Student: The target is ferredoxin, with this sequence: MAYVITSPCIDVKDGACVDVCPVDCIYEGGRMFYIQPDECIDCGICESICPVAAIYPDDDLPAEEAPFLAANRAYFGAEVTGLGRPGGASGEKHRRDADHPLIAAAPANPDTKAS

The starting binder is a nanobody, numbered sequentially along its chain: QVQLQESGGGLVQPGGSLRLSCAASGFTDNIFLMSWVRQAPGEGREWVSSILAGSSVTYYDDSVKGRFTIARDNVKNTLYLLMDSLKSDDTAVYYCTTLVLGGGRRRRRHVWGQGTQVTVSS

The predicted pose of the binder on its target:
């Protein structure tokens, strides 16, 4: 069982979830954070702290957010970052230059970092 | 505000076909992900298929792969679900949903249609 980061995180990337994750399994991409599902211990702290309510357990994921389940996992695969199961997000393991194609396709939010 | 209206549902025999439509109106310029979600009586909502508006990349639940095709007409802002080889298990209310930006905030949210009934019975 794992938690999944979903669409409200795109272009927000608050980061509170990274700070509270006890196993450090939340990784920063270009436009969204991604949870490594094989490192996640299903503790749920990230869900409770997210200011935009973007994080759900994979077995209670809203149906409309279902594509994000695969996107969180695929981010670590060869087609996106190749990180696999890096064992913690500290140091060089953030790929701020990469996003899964689903997230990359999102139009820019005109209110983020703009006038 | 985006508004969604589904149509095309109905009663069909097993093995039959239907085409569902979802017309999008209002502020549609921030739509990028459109989806079909279905709900059978007494069941939770089940994701069926999604399409990325800009790239035409499509996603399907395993239970419908090879039988259902999602498509979008960007000019008409209309989403389609082409359903072939229908089974009794496909009986459900089918909802169109889309992911949009919230007004003036950085948040993304889903907008839902009212649903259209598909009934597959012999």
């Amino acid at each position: 069982m794992a938690y999944v980061i979903t669409s409200p995180c795109i272009d927000v990337k608050d980061g509170a979830c990274v700070d509270v994750c006890p196993v450090d399994c939340i990784y920063e991409g270009g436009r969204m954070f991604y949870i490594q599902p094989d490192e996640c211990i299903d503790c749920g702290i990230c869900e409770s702290i997210c200011p935009v309510a973007a994080i759900y357990p994979d077995d209670d994921l809203p149906a409309e957010e279902a594509p994000f389940l695969a996107a969180n996992r695929a981010y670590f695969g060869a087609e996106v970052t190749g990180l696999g199961r890096p064992g913690g997000a500290s140091g060089e393991k953030h790929r701020r230059d990469a996003d899964h194609p689903l997230i990359a396709a999102a139009p820019a939010n005109p209110d983020t970092k703009a006038s | 505000q985006v508004q969604l209206q589904e149509s095309g549902g109905g009663l069909v025999q097993p093995g039959g076909s239907l085409r569902l439509s979802c017309a999008a109106s209002g502020f549609t310029d921030n739509i990028f992900l459109m989806s079909w979600v279905r709900q059978a009586p007494g069941e939770g909502r089940e994701w069926v298929s999604s399409i990325l508006a800009g790239s035409s990349v499509t996603y399907y639940d395993d239970s419908v792969k090879g039988r259902f095709t999602i498509a979008r007409d960007n000019v008409k802002n209309t989403l389609y679900l082409l359903m072939d080889s229908l089974k009794s298990d496909d009986t459900a209310v089918y909802y169109c949903t889309t992911l949009v930006l919230g007004g003036g905030r950085r948040r993304r949210r889903h907008v839902w249609g009212q649903g259209t009934q598909v009934t597959v019975s012999s």

Tutor: Every structure and every effect on binding here is a computed prediction, not a measurement.

Student: The first candidate has methionine in place of the binder's Phe32, a CDR1 residue resting on the target's Ala105, Ala106 and Pro107. Can that be regarded as beneficial?

Tutor: No, it is predicted to be detrimental. No reliable bound arrangement emerges. A flexible chain may cover this patch less well than a flat ring.

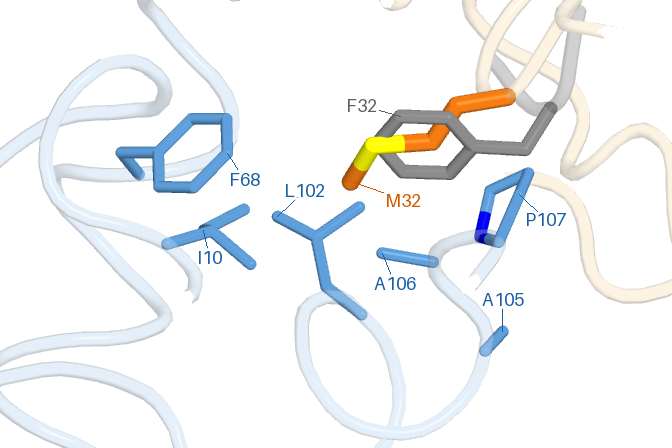
Methionine in place of Phe32 near the target's Ala105, Ala106 and Pro107, with the old side chain gray, the new one orange and target residues blue. In every panel, a dashed line is a polar contact in that particular model; a bond that most other predictions lack is treated as absent in the text.

Student: In CDR3, His110 lies against the target's Glu64 and Glu65, hydrogen bonding to the latter. Does tyrosine in its place compromise binding?

Tutor: No, it's a predicted improvement, and this becomes the best design so far. Tyrosine retains those contacts and adds a hydrogen bond to the backbone of Glu64, which probably anchors it better on this target helix.

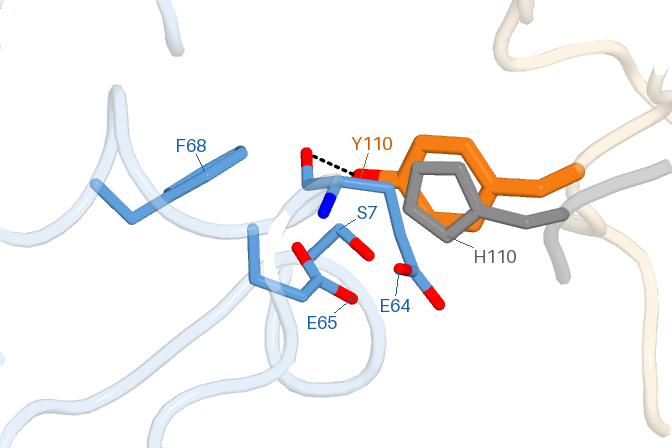
Tyrosine in place of His110, beside the target's Glu64 and Glu65.

Student: Next come histidine in place of Asn30 in CDR1, which grazes the target's Pro107, and arginine in place of Leu99 in CDR3, which sits against the target's Ser7. Would you keep this candidate or drop it?

Tutor: Drop it; predicted binding suffers greatly, and the binder has no convincing placement. Arginine may fit poorly in leucine's space, but either substitution could be responsible.

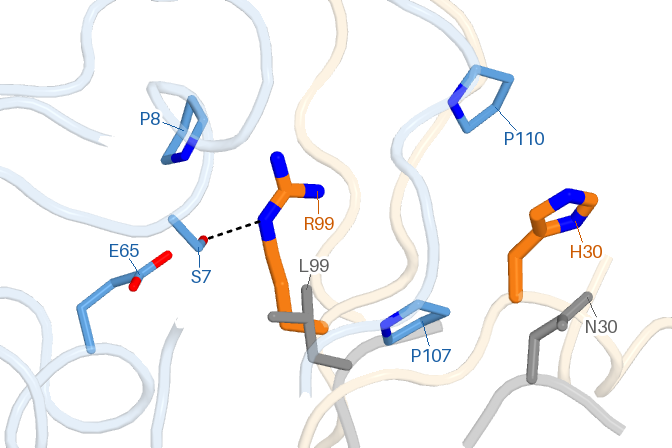
Arginine in place of Leu99 and histidine in place of Asn30, with the target's Ser7 and Pro107.

Student: Take tyrosine in place of CDR3's Leu101, which contacts the target's Asn109, with arginine in place of Tyr110, which holds the two target glutamates. Is that beneficial?

Tutor: No, it is computed to be highly detrimental, with no trustworthy pose. A positive charge near the glutamates sounds attractive, but losing the ring may cost more. Tyr101's share is unknown.

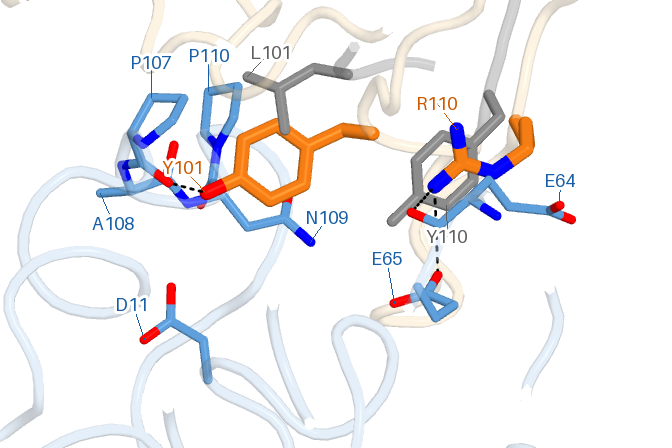
Tyrosine in place of Leu101 and arginine in place of Tyr110, near the target's Glu64, Glu65 and Asn109.

Student: Does methionine in place of both Phe32 and Tyr110 compromise binding? The first ring covers the target's Ala106 and Pro107, the second its Glu64 and Glu65.

Tutor: Yes, it severely compromises modelled binding, and the contacts are uncertain. Met32 already fares poorly alone, and removing tyrosine's ring and hydroxyl plausibly adds to the damage.

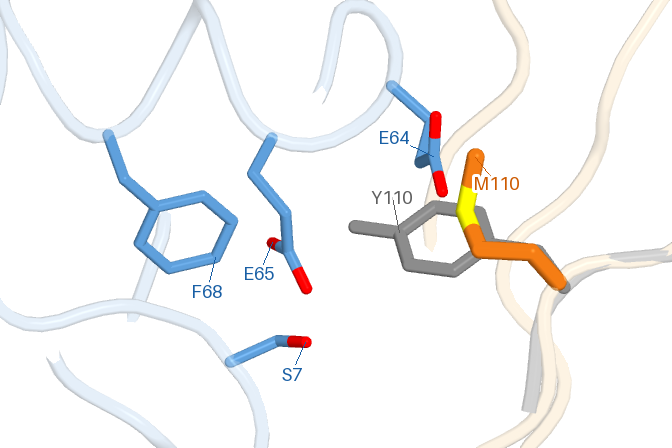
Methionine in place of Tyr110, overlaid on the earlier design's pose beside the target's Glu64 and Glu65.

Student: Would you keep tyrosine in place of Asn30 together with phenylalanine in place of CDR2's Tyr59? Asn30 skims the target's Pro107, and Tyr59 leans on its His100.

Tutor: Drop them; expected binding falls sharply. With no dependable pose, I can't separate added bulk at position 30 from the lost hydroxyl at 59.

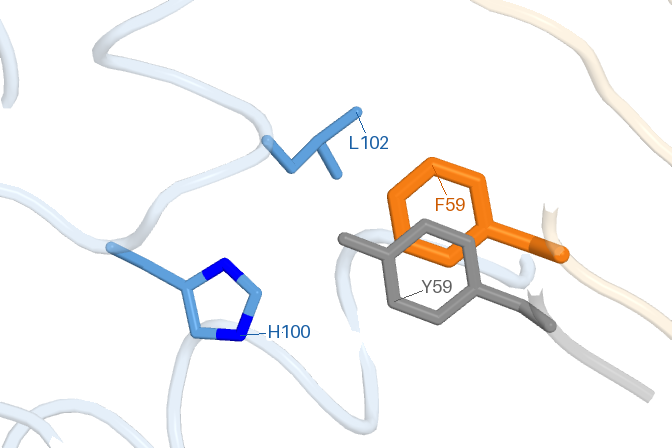
Phenylalanine in place of Tyr59, near the target's His100 and Leu102.

Student: Can glycine in place of Asn30, with proline in place of CDR3's Arg107, be regarded as beneficial? The old residues only brush the target's Pro107 and Asn109, respectively.

Tutor: Yes, the pair is predicted to be beneficial, and both join Tyr110 in the best design so far. The contacts stay just as faint, so they don't explain the gain. Glycine frees the backbone and proline restricts it, so loop shape might matter.

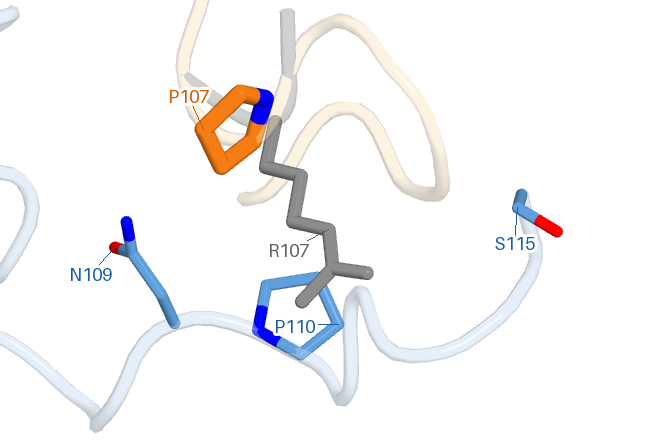
Proline in place of the binder's Arg107, near the target's Asn109 and Pro110.

Student: Now phenylalanine in place of CDR1's Leu33, which meets the target's Leu102, and threonine in place of CDR2's Val57, which has no lasting target contact. Do they compromise binding?

Tutor: Yes, in the prediction they do. Yet Phe33 reaches the target's Phe68 as well as Leu102, and the binder's Leu52 picks up the target's Pro101. These added contacts don't account for the loss, which could stem from either substitution.

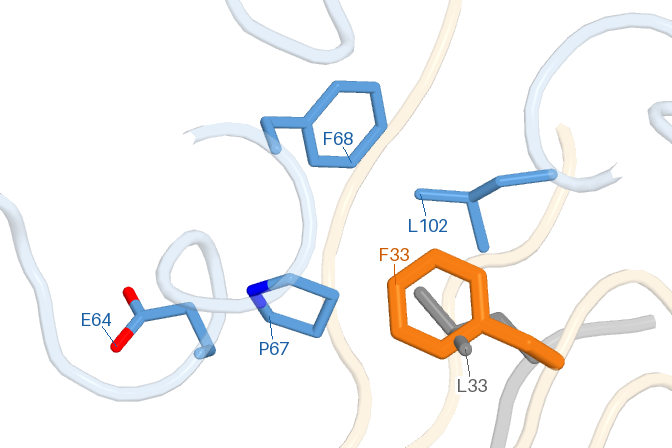
Phenylalanine in place of Leu33, with the target's Pro67, Phe68 and Leu102.

Student: Would you keep valine in place of both Leu101 and Tyr110? Here Leu101 rests on the target's Pro107, while Tyr110 still holds the glutamates.

Tutor: Drop this candidate; computed binding suffers badly, and no clear pose forms. Valine is short and its side chain cannot hydrogen bond, so it probably cannot stand in for tyrosine, though shortening Leu101 may also hurt.

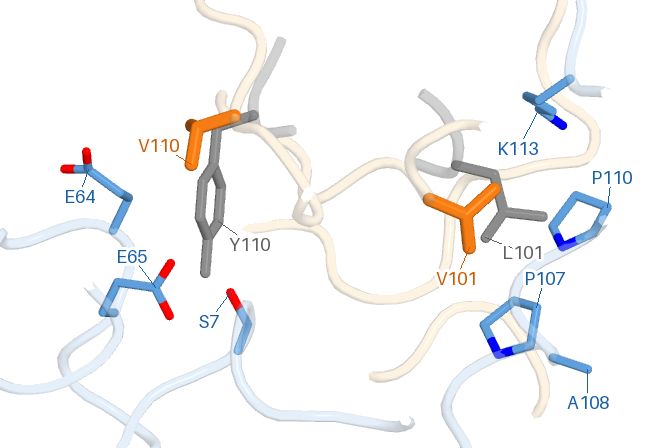
Valine in place of Tyr110 and Leu101, near the target's Glu64, Glu65 and Pro107.

Student: Is aspartate in place of Leu99, against the target's Ser7, beneficial?

Tutor: No, it is predicted to be detrimental. Aspartate hardly reaches Ser7, and the binder's Arg108 loses its salt bridge to the target's Asp11. Together with the Arg99 candidate, this suggests that the position prefers nonpolar packing to either charge.

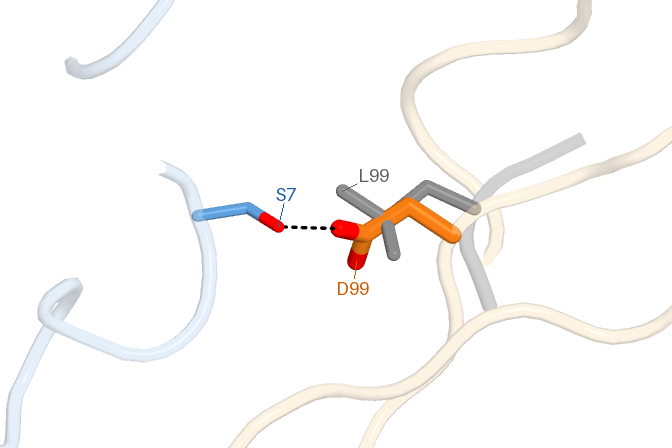
Aspartate in place of Leu99, beside the target's Ser7.

Student: Besides that salt bridge, CDR3's Arg108 touches the target's Ile10, hydrogen bonds to its Asn109 and Pro107 backbone, and lies near its similarly charged Arg31. Does tyrosine in place of Arg108, with glutamate in place of Arg109, which has no consistent contact, compromise binding?

Tutor: No, predicted binding about matches the best design so far, which stays unchanged. Tyr108 lies against the target's Ser7, Ile10, Ala106 and Asn109, hydrogen bonding to the backbone of Pro107 and Asn109. The binder's Leu33, Leu52 and Tyr59 also gain contacts. Extra packing and less charge repulsion may offset the missing salt bridge.

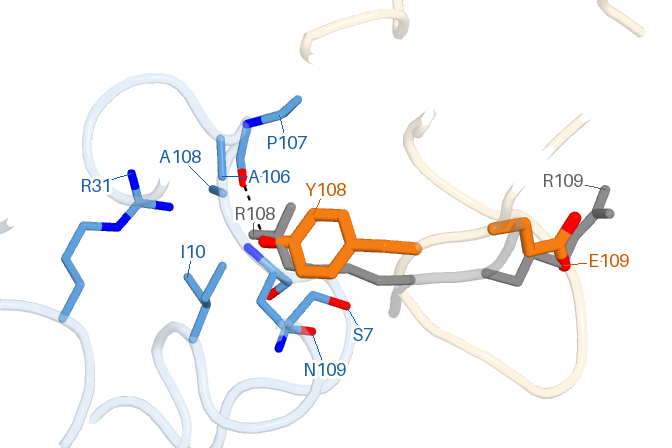
Tyrosine in place of Arg108 and glutamate in place of Arg109, with the target's Ile10, Pro107 and Asn109.

Student: In CDR2, Leu52 nestles against the target's Leu102 and Ala105. Would you keep tyrosine in its place?

Tutor: Drop it; modelled binding suffers. Tyrosine keeps Leu102 but trades Ala105 for the target's Pro101, while the binder's Leu33 gains the target's Pro67. The smaller leucine seems to fit this helix better.

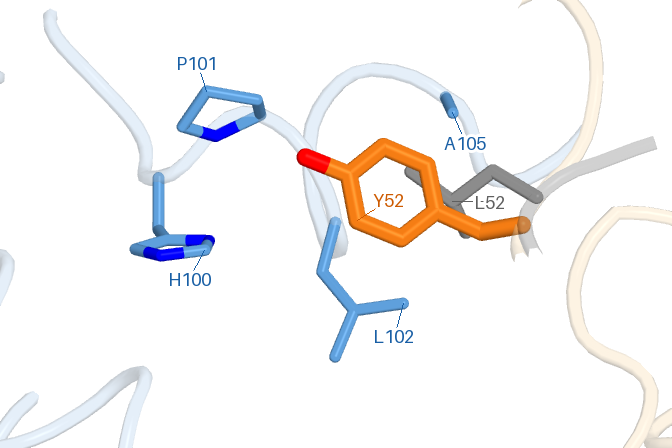
Tyrosine in place of Leu52, near the target's Pro101, Leu102 and Ala105.

Student: Can histidine in place of both Leu33 and Arg108 be regarded as beneficial? Their target partners include Leu102 and Asp11, respectively.

Tutor: No, it is expected to be detrimental. His33 still meets Leu102. His108 touches Asp11 without a salt bridge and hydrogen bonds to the target backbone at Ile10 and Pro107. The binder's Arg106 gains the target's Val52, but Phe32 loses the target's Ala105 and Ala106. Those losses may outweigh the gains.

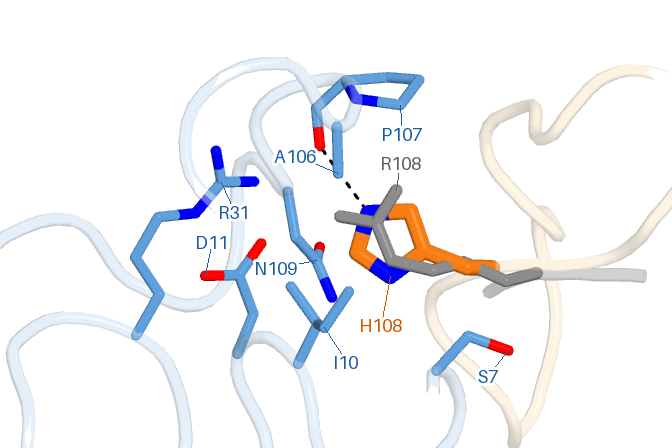
Histidine in place of Arg108, with the target's Ile10, Asp11 and Pro107.

Student: Starting from those same contacts, does tryptophan in place of Leu33, with tyrosine in place of Arg108, compromise binding?

Tutor: Yes, the predicted loss is large. Trp33 spreads over the target's Pro67, Phe68 and Leu102, and Tyr108 hydrogen bonds to its Asp11, Arg31 and Pro107 backbone. The contacts offer no obvious cause. Since Tyr108 is tolerated alongside Glu109, I suspect tryptophan's bulk, but its effect isn't isolated.

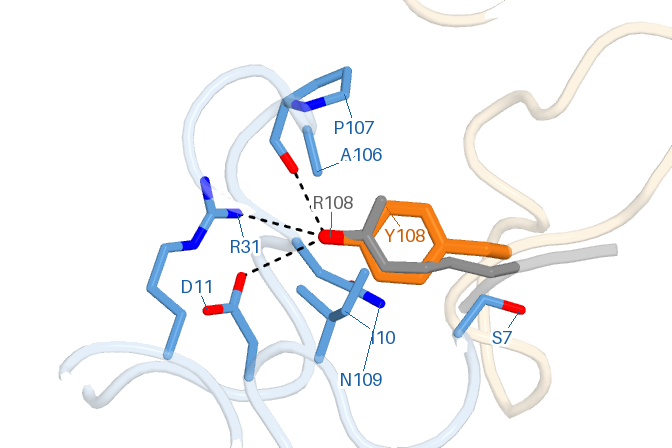
Tyrosine in place of Arg108, near the target's Asp11, Arg31 and Pro107.

Student: Would you keep serine in place of Arg108 and asparagine in place of Tyr110? Between them, the old residues engage the target's Asp11, Glu64 and Glu65.

Tutor: Drop them; computed binding suffers. The binder shifts, with Ser108 hydrogen bonding to the target's Ser7 and Asn110 touching only Glu64. The binder's Leu52 also leaves the target's Leu102. The shorter side chains probably cannot reach far enough to hold the original arrangement.

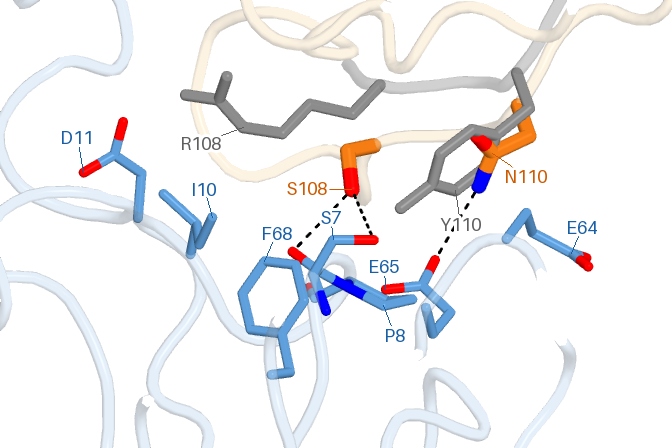
Serine in place of Arg108 and asparagine in place of Tyr110, with the target's Ser7, Asp11 and Glu64.

Student: Consider phenylalanine in place of Leu33, on the target's Leu102, with valine in place of CDR2's Ala53, which lacks a stable target contact. Is that beneficial?

Tutor: Yes, it is predicted to be beneficial, and both enter the best design so far. Phe33 spans the target's Pro67 and Leu102, a nonpolar surface suited to a ring, while Val53 makes no persistent contact. Because Phe33 loses when paired with Thr57, the accompanying substitution seems to matter, perhaps by shaping CDR2.

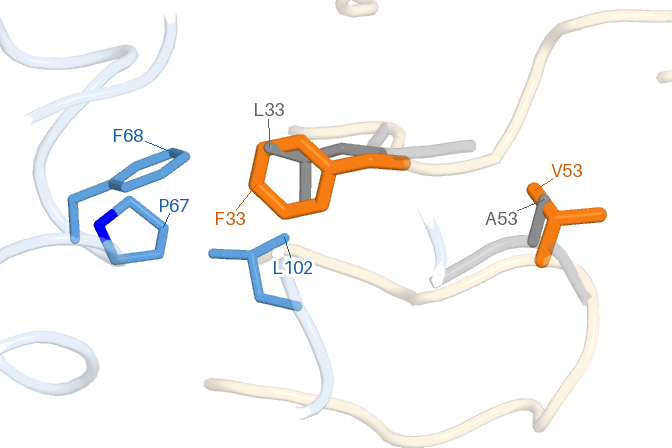
Phenylalanine in place of Leu33 and valine in place of Ala53, with the target's Pro67, Phe68 and Leu102.

Student: Leu101 now rests on the target's Asn109. Does lysine in its place compromise binding?

Tutor: Yes, it compromises modelled binding. Lysine forms a salt bridge with the target's Asp111, but the packing on Asn109 goes, as does the backbone hydrogen bond from the binder's Gly104 to that residue. A charge pair competing with water may not repay those losses.

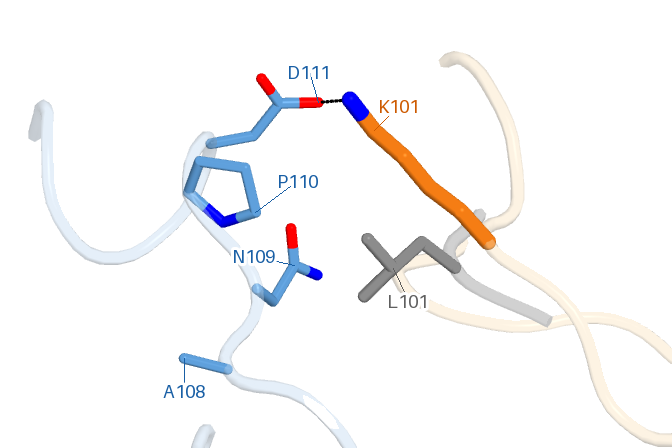
Lysine in place of Leu101, near the target's Asn109 and Asp111.

Student: Would you keep asparagine in place of Phe32 with tyrosine in place of Arg108? Phe32 covers the target's Ala105 through Pro107, and Arg108 pairs with its Asp11.

Tutor: Drop them; predicted binding suffers greatly. Asn32 keeps only Ala105, hydrogen bonding to its backbone, while Tyr108 bonds to the target's Asp11, Arg31 and Pro107 backbone. The binder also loses contacts with the target's Val52, Pro67 and Asn109. Losing the Phe32 ring is the likelier cause, given how Met32 fares alone.

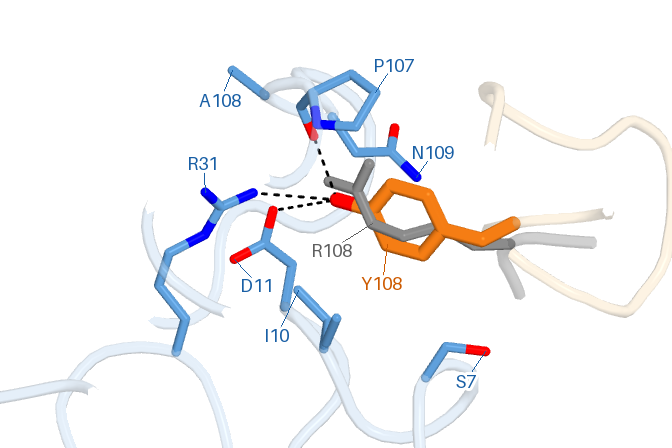
Tyrosine in place of Arg108, beside the target's Ile10, Asp11 and Arg31.

Student: Which design is best overall?

Tutor: The one carrying Gly30, Phe33, Val53, Pro107 and Tyr110. It has a confidently modelled interface and is predicted to bind far better than the start: QVQLQESGGGLVQPGGSLRLSCAASGFTDGIFFMSWVRQAPGEGREWVSSILVGSSVTYYDDSVKGRFTIARDNVKNTLYLLMDSLKSDDTAVYYCTTLVLGGGRRPRRYVWGQGTQVTVSS

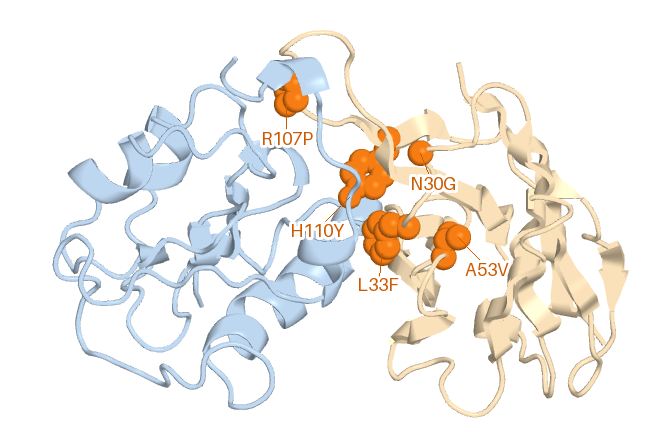
The whole final complex, with the target pale blue, the binder pale orange and side chains that differ from the start as orange spheres.

Student: What does this target want from a binder?

Tutor: The predictions favor nonpolar side chains of the proper size: Phe32 over the target's Ala105 through Pro107, Leu52 on its Leu102, and Phe33, accompanied by Val53, across its Pro67 and Leu102. The framework's Val37, Trp47 and Trp112 lie along the target helix from Ala63 to Pro67, though no candidate tests them.

In CDR3, they favor tyrosine at 110, packing and hydrogen bonding at the target's Glu64 and Glu65, and leucines at 99 and 101 against its Ser7 and Asn109. Position 108 seems to need a large side chain capable of hydrogen bonding, with arginine reaching the target's Asp11 and tyrosine comparable only alongside Glu109. Gly30 and Pro107 are favored as a pair in the binder's loops.

They disfavor removing the rings at binder positions 32 and 110, putting charge at 99 or 101, and adding bulk at 52 or, less certainly, tryptophan at 33. A new contact or salt bridge alone does not ensure better predicted binding.